The target was diacylglyceryl transferase from Pseudomonadota.

Target sequence: MAILEGVFDSRNNPLEAVEDIAASNDLVFERSGEDEITIAAKGQWTDYTLSFTWMSEIEALHLACAFDMKVPSARRNETQRLIAAINEQLWVGHFDLWTHTGTIMFRQALVLPGGLSATSAQCETMLISSISACERYYPAMQFTVWAGKTAAEAMSAAMFDTEGEA

Starting binder: RRRRRRGSSDDRLAEAIQDFLRAMQEIYDEVDDFIDELEDILRHNGGDDDSLRELLDAARQLRRSLQNFFNRLLRFVLRFQR

Modelled complex:
């Protein structure tokens, strides 16, 4: 009994902390079993679905933040160029284009080796920083996906024209 | 010109444009799906159909117009957030 409790010790599984963070931010969430929470958040441009997954085999808390944007096949090569340019600006987390579905996700992970627990501050930072990254770069994605712009044009219109203005 | 002095009517306009952009995304996706369907029909019918080609050309022109309008609306709303 003690050995089995140690293997499945909920203190190492950070999802209770994630659940508390979602609740304290008045976000709708749904727990799927012991290892996944899905959180809905409203954004300025679009709504986000955030999935926190506890990957016990590698002792990592994974976050994927998805939004309702389907990249047409004709725009996927240019969107990949945009994503590469965006990821160059990111220190934590990254965007991926999932070519089979044409969907974009922001992803990051927190590694917790040796039975370490995640703090509430770490879980909240993952949540907030993921939404912030999506909010910051979504306009560049709109320029590329729906306005027909190149990655360079999209970054200039959405990001560089914004910097330095009062 | 202070950032806080950007008026509440500018904020309402920016919100209205963002709401319209969300609606236009749905329209763009439907037009794009329609274009894909027309292209598929032309391929599977194995032949030229002048009327169907004219419809496809019109749908493509609508998509280009939507792209241009997206560009202008996005630039406009971003001006209010700067």
């Amino acid at each position: 009994m003690a050995i089995l409790e140690g293997v499945f010790d909920s203190r190492n599984n950070p999802l209770e902390a994630v659940e508390d963070i979602a609740a304290s931010n008045d976000l709708v969430f749904e727990r799927s079993g012991e290892d996944e929470i899905t959180i809905a958040a409203k954004g300025q441009w679009t709504d986000y679905t955030l999935s926190f997954t506890w990957m016990s085999e590698i002792e990592a808390l994974h976050l994927a933040c998805a939004f309702d944007m389907k990249v047409p096949s004709a725009r996927r090569n240019e969107t990949q160029r945009l994503i590469a340019a965006i990821n160059e600006q990111l220190w934590v987390g990254h965007f991926d284009l999932w070519t089979h579905t044409g969907t974009i996700m922001f992803r990051q992970a927190l590694v917790l080796p040796g039975g370490l627990s995640a703090t509430s501050a770490q879980c909240e930072t993952m949540l907030i920083s993921s939404i912030s990254a999506c909010e910051r770069y979504y306009p560049a994605m709109q320029f590329t996906v729906w306005a027909g712009k190149t990655a360079a044009e999209a970054m200039s219109a959405a990001m560089f024209d914004t910097e330095g203005e009062a | 010109r202070r950032r806080r002095r950007r008026g509440s009517s500018d904020d309402r306009l920016a919100e209205a444009i963002q709401d319209f952009l969300r609606a236009m995304q749905e329209i763009y996706d439907e037009v794009d799906d329609f274009i894909d369907e027309l292209e598929d029909i032309l391929r599977h019918n194995g032949g030229d159909d002048d009327s169907l080609r004219e419809l496809l050309d019109a749908a493509r022109q609508l998509r280009r117009s939507l792209q241009n309008f997206f560009n202008r609306l996005l630039r406009f709303v971003l001006r209010f957030q700067r």

All structures and effects described here were predicted by a structural model and remain unverified by experiment.

In the first trial, changing Q to V at position 67 of the binder greatly decreased its predicted affinity. Q67, in helix 2, had rested against the target's A147, and with valine the model could not place the binder reliably. A short, branched side chain may suit this helical position poorly. The starting design remained the parent.

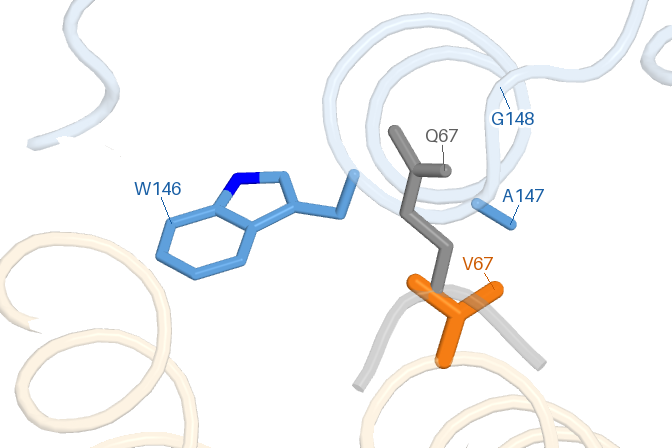
Q to V at position 67 near the target's W146, A147 and G148, with the old side chain gray, the new one orange and target residues blue. Throughout, dashed lines are the polar contacts of just the one model drawn; the text counts only contacts that most of the models share.

When R to S at position 22 was applied, predicted binding went down. From helix 1, the arginine had hydrogen-bonded to the backbone of the target's Q44 and W45, whereas serine only grazed W45. Serine was probably too short to reach that loop's backbone, and the edit was dropped.

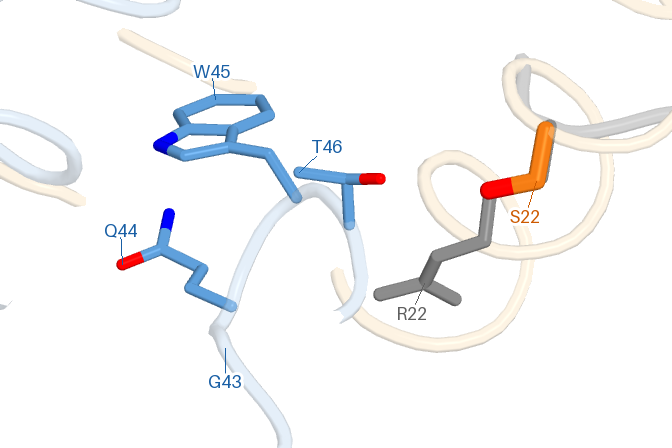
R to S at position 22, with the target's Q44 and W45.

With Y to D at position 28, the binder was predicted to bind much more loosely. The tyrosine in helix 1 had lain against the target's W146, but aspartate hardly reached W146 or P72. A small, charged group was likely a poor substitute for a ring on this nonpolar surface. A new salt bridge from binder R82 to target D161 did not compensate, and the parent stayed.

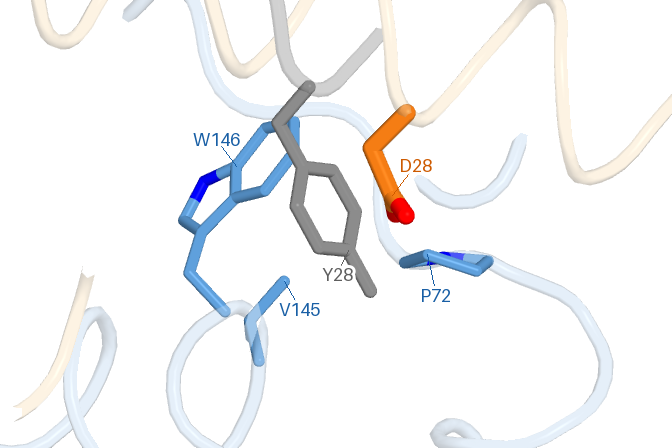
Y to D at position 28, with the target's P72 and W146.

Swapping Q to T at position 81 left an about equally good predicted binder. Near the end of helix 2, a hydrogen bond to the target's Q44 gave way to simple packing on the same residue, which suggested that the bond was dispensable. The edit was not kept.

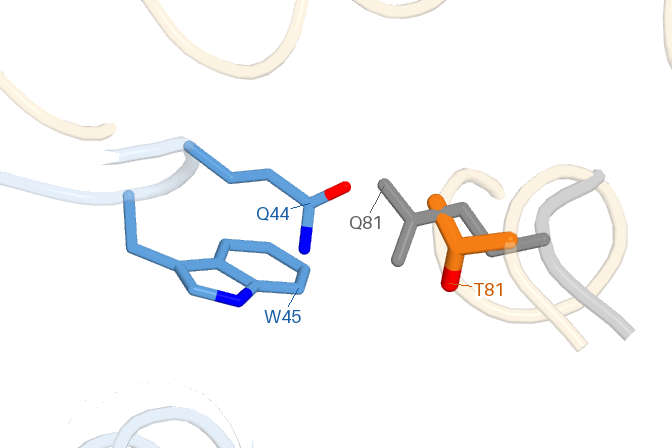
Q to T at position 81, with the target's Q44 and W45.

Changing Q to E at position 18 barely altered predicted affinity. Glutamate preserved the packing of this helix 1 position against the target's Q44 and W45 and added a hydrogen bond to Q44, while binder R22 gained a salt bridge to target D47. These additions brought no clear benefit, so Q18 stayed.

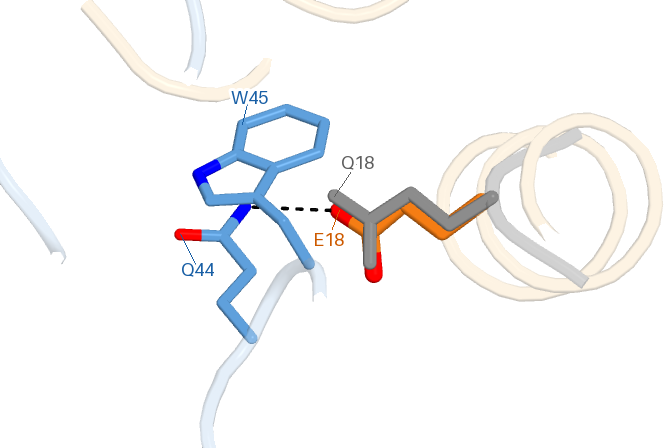
Q to E at position 18, with the target's Q44 and W45.

With Y to F at position 28 applied, predicted binding went up. Both rings sat against the target's W146, so removing the hydroxyl may have suited these nonpolar surroundings, in keeping with aspartate's poor showing. Elsewhere, binder D33 gained a salt bridge to target K70, and binder R63 formed hydrogen bonds to the backbone of target V145 and W146. This design became the parent.

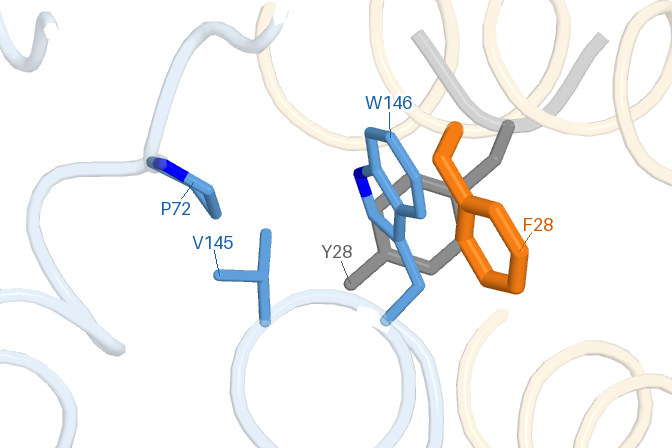
Y to F at position 28, with the target's P72, V145 and W146.

The binder carrying L to H at position 74 was predicted to hold the target far more loosely. The leucine in helix 2 had nestled among the target's W45, Q142 and F143. Histidine kept those neighbours, reached P139 and hydrogen-bonded to Q142, but burying a polar ring in this largely hydrophobic patch probably cost more than it returned. The edit was discarded.

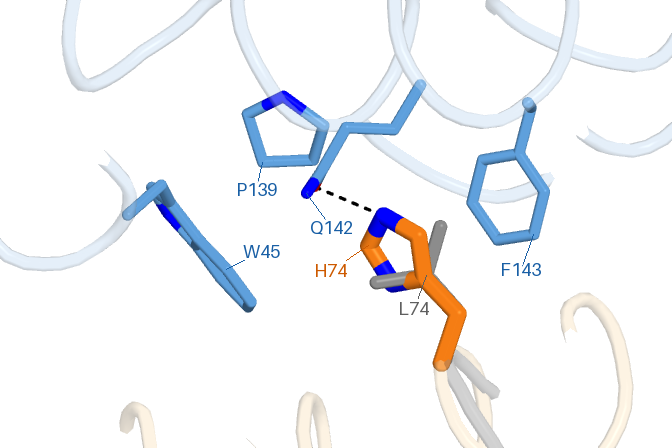
L to H at position 74, with the target's W45, P139, Q142 and F143.

Swapping L to W at position 74 left a much weaker predicted binder. Leucine's packing against the target's W45, Q142 and F143 was replaced by an uncertain binding arrangement. Taken with histidine, this suggested that the site needed a compact aliphatic side chain and had little room for a ring. L74 stayed.

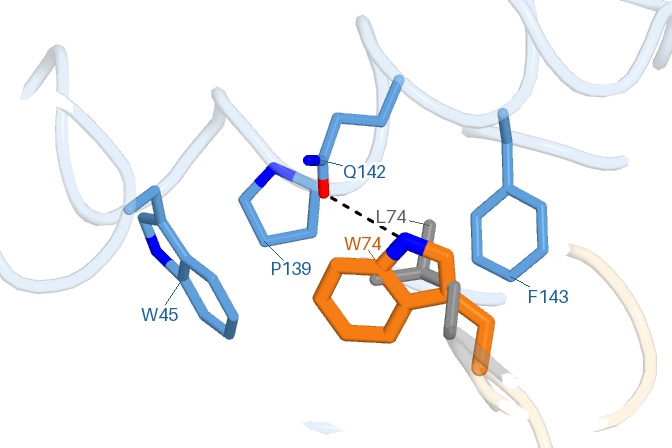
L to W at position 74, with the target's W45, P139, Q142 and F143.

Changing R to H at position 1 had little effect on predicted affinity. In the binder's N-terminal loop, arginine had packed against the target's E163 and formed a salt bridge with it. Histidine made no lasting contact, although binder R82 gained a hydrogen bond to the backbone of target A158. The terminal pairing seemed to matter little, and the parent was unchanged.

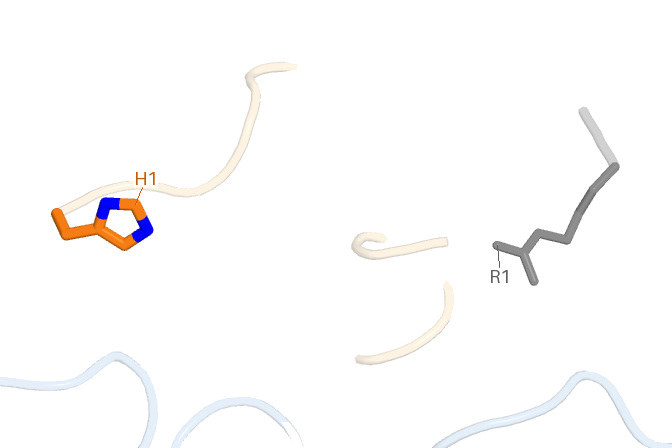
R to H at position 1, with the old binder laid onto the new pose and no target residue close enough to draw.

When D to T at position 33 was applied, predicted binding stayed essentially flat. This helix 1 position lost its salt bridge to the target's K70 and made no stable contact in its place. That bridge was therefore unlikely to explain the earlier gain from F28. The edit was not carried forward.

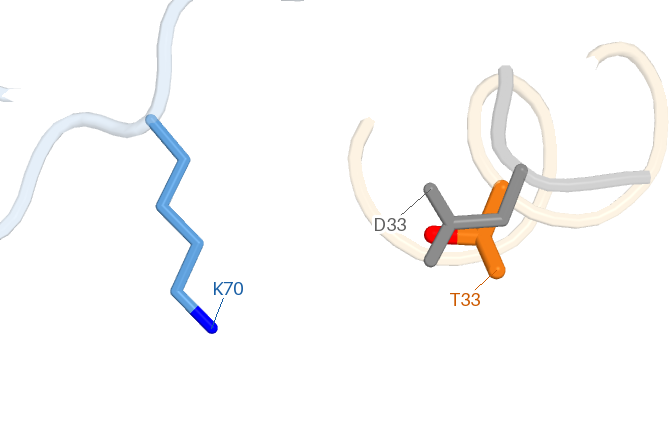
D to T at position 33, with the target's K70.

With Q to E at position 67, the binder was predicted to bind more tightly. Glutamate lay against the target's A147 just as glutamine had, and binder R22 lost a hydrogen bond to the backbone of target G43, so the contacts did not explain the gain. The negative charge may have suited the nearby target K149, though no salt bridge appeared. This design became the parent, carrying F28 and E67.

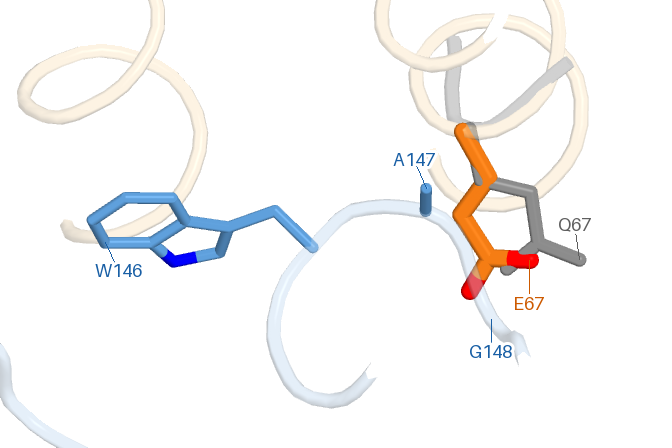
Q to E at position 67, with the target's W146, A147 and G148.

Swapping R to Q at position 82 left the binder about as good in the prediction. The C-terminal arginine had hydrogen-bonded to the backbone of the target's A157 and A158 and formed a salt bridge with D161, while glutamine merely brushed D161. These bonds from a presumably mobile chain end appeared to add little. The parent kept R82.

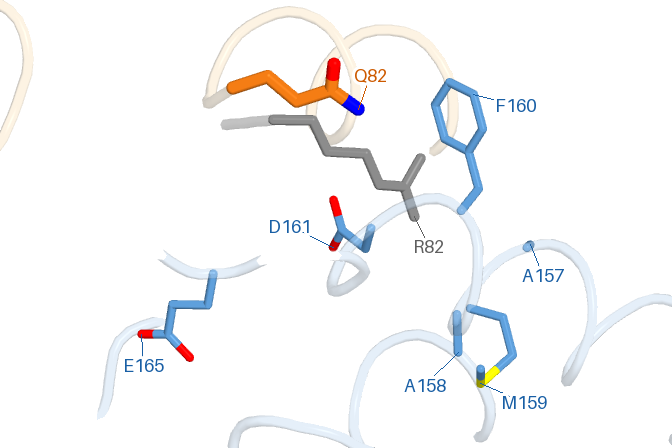
R to Q at position 82, with the target's A157, A158 and D161.

Changing G to T at position 7 made no real difference to predicted affinity. Neither residue engaged the target consistently from the binder's N-terminal loop. The salt bridge between binder R82 and target D161 disappeared, again without evident cost, and the edit was set aside.

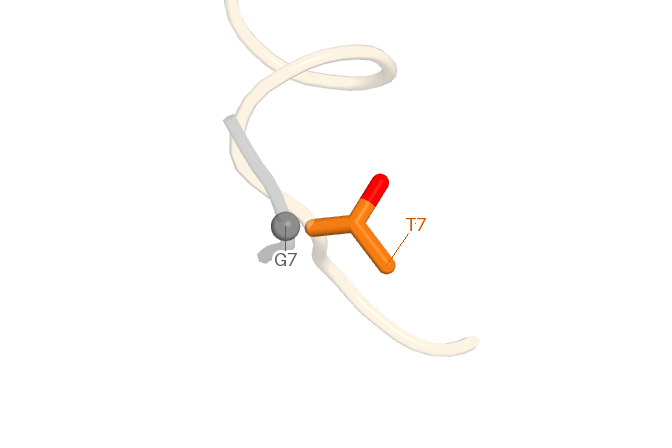
G to T at position 7, with no target residue close enough to draw.

Once Q to P at position 25 was applied, predicted binding fell sharply. Glutamine had hydrogen-bonded to the backbone of the target's D68 and packed against W146. Proline kept only the packing and probably distorted helix 1. Binder R22 gained bonds to target G43 and D47, but binder D29 came close to the similarly charged D68. The parent stayed.

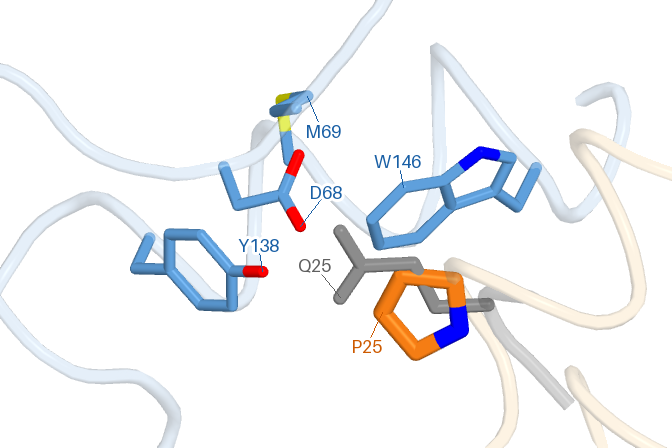
Q to P at position 25, with the target's D68 and W146.

The binder with F to T at position 69 was predicted to bind more loosely. Neither side chain made a lasting target contact from helix 2. The bridge from binder R82 to target D161 was lost, but that had been harmless before. The phenylalanine may instead have supported the packing between the binder's own helices, and it was retained.

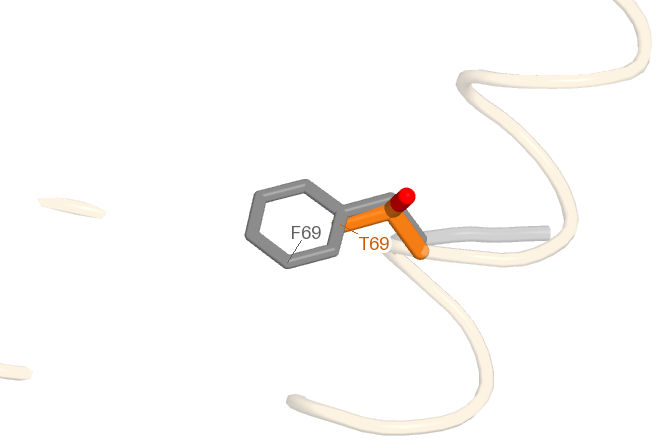
F to T at position 69, with no target residue close enough to draw.

Swapping D to Q at position 36 left a binder of similar predicted strength. Both side chains only skimmed the target's S73 from helix 1, so charge seemed unimportant at this edge. Binder R82 again lost its bridge to target D161, and the edit was not kept.

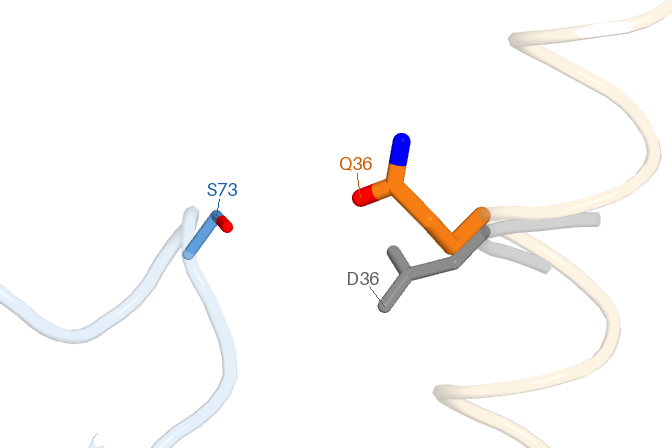
D to Q at position 36, with the target's S73.

Changing Q to N at position 25 decreased predicted affinity. Asparagine retained both the hydrogen bond to the backbone of target D68 and the packing on W146. Binder R22 gained contacts with target T46 and D47, while R82 lost its bridge. As with proline, binder D29 approached target D68, so a shorter side chain may have drawn these negative charges together. Asparagine also favors helices less than glutamine does. Q25 stayed.

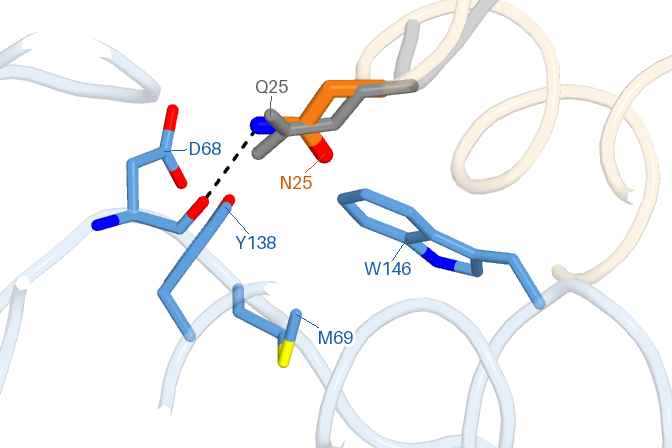
Q to N at position 25, with the target's D68 and W146.

When E to W at position 67 was applied, predicted binding dropped steeply. Glutamate had rested on the target's A147, whereas tryptophan yielded no dependable pose. Together with valine, this suggested that the position preferred a slender, polar side chain to a branched or bulky hydrophobic one. The edit was dropped.

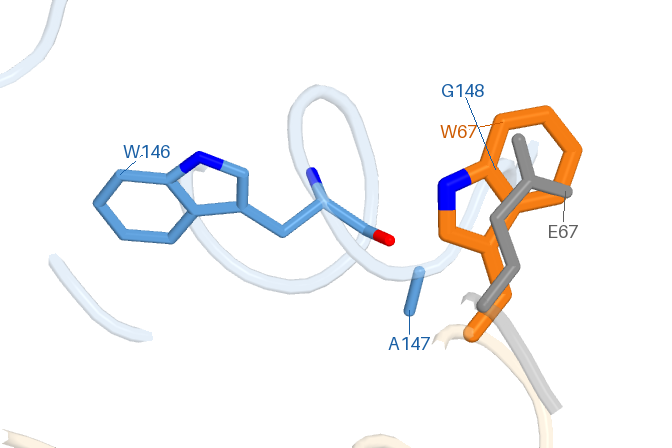
E to W at position 67, with the target's W146, A147 and G148.

The best design carried Y to F at position 28 and Q to E at position 67. It had a confidently modelled interface and was predicted to bind far better than the starting design.

Final binder: RRRRRRGSSDDRLAEAIQDFLRAMQEIFDEVDDFIDELEDILRHNGGDDDSLRELLDAARQLRRSLENFFNRLLRFVLRFQR

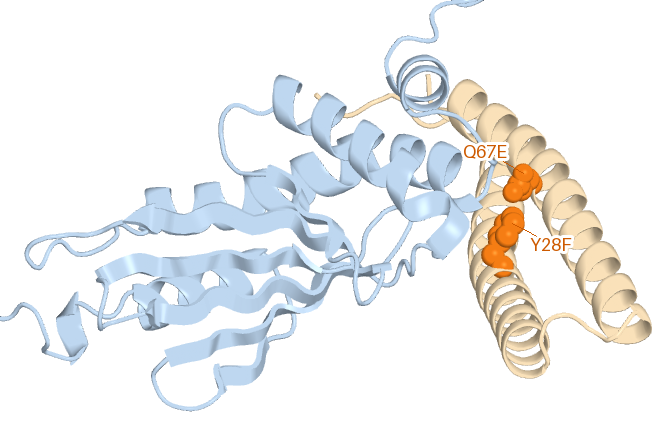
The final complex, with the target pale blue, the binder pale orange and side chains that differ from the start as orange spheres.

The predictions favored a binder that covered two aromatic patches on this target. Against the target's W45 and F143, binder position 74 needed a compact hydrophobic residue, with leucine well ahead of histidine or tryptophan. Binder V77 and L78 extended that contact but were not varied. Against the target's W146, position 28 did best with a nonpolar ring, accompanied by the untested binder F70.

Around these patches, the predictions favored long polar side chains: arginine at binder position 22 to reach the backbone of target Q44, glutamine at 25 to reach that of D68, and glutamate at 67 beside A147. They also favored keeping binder F69, although it had no regular contact with the target.

The predictions argued against shortening positions 22 or 25, putting proline in helix 1, placing aspartate against target W146, or using valine or tryptophan at 67. The edits tried at binder positions 1, 7, 18, 33, 36, 81 and 82 changed little, even when they made or broke hydrogen bonds and salt bridges.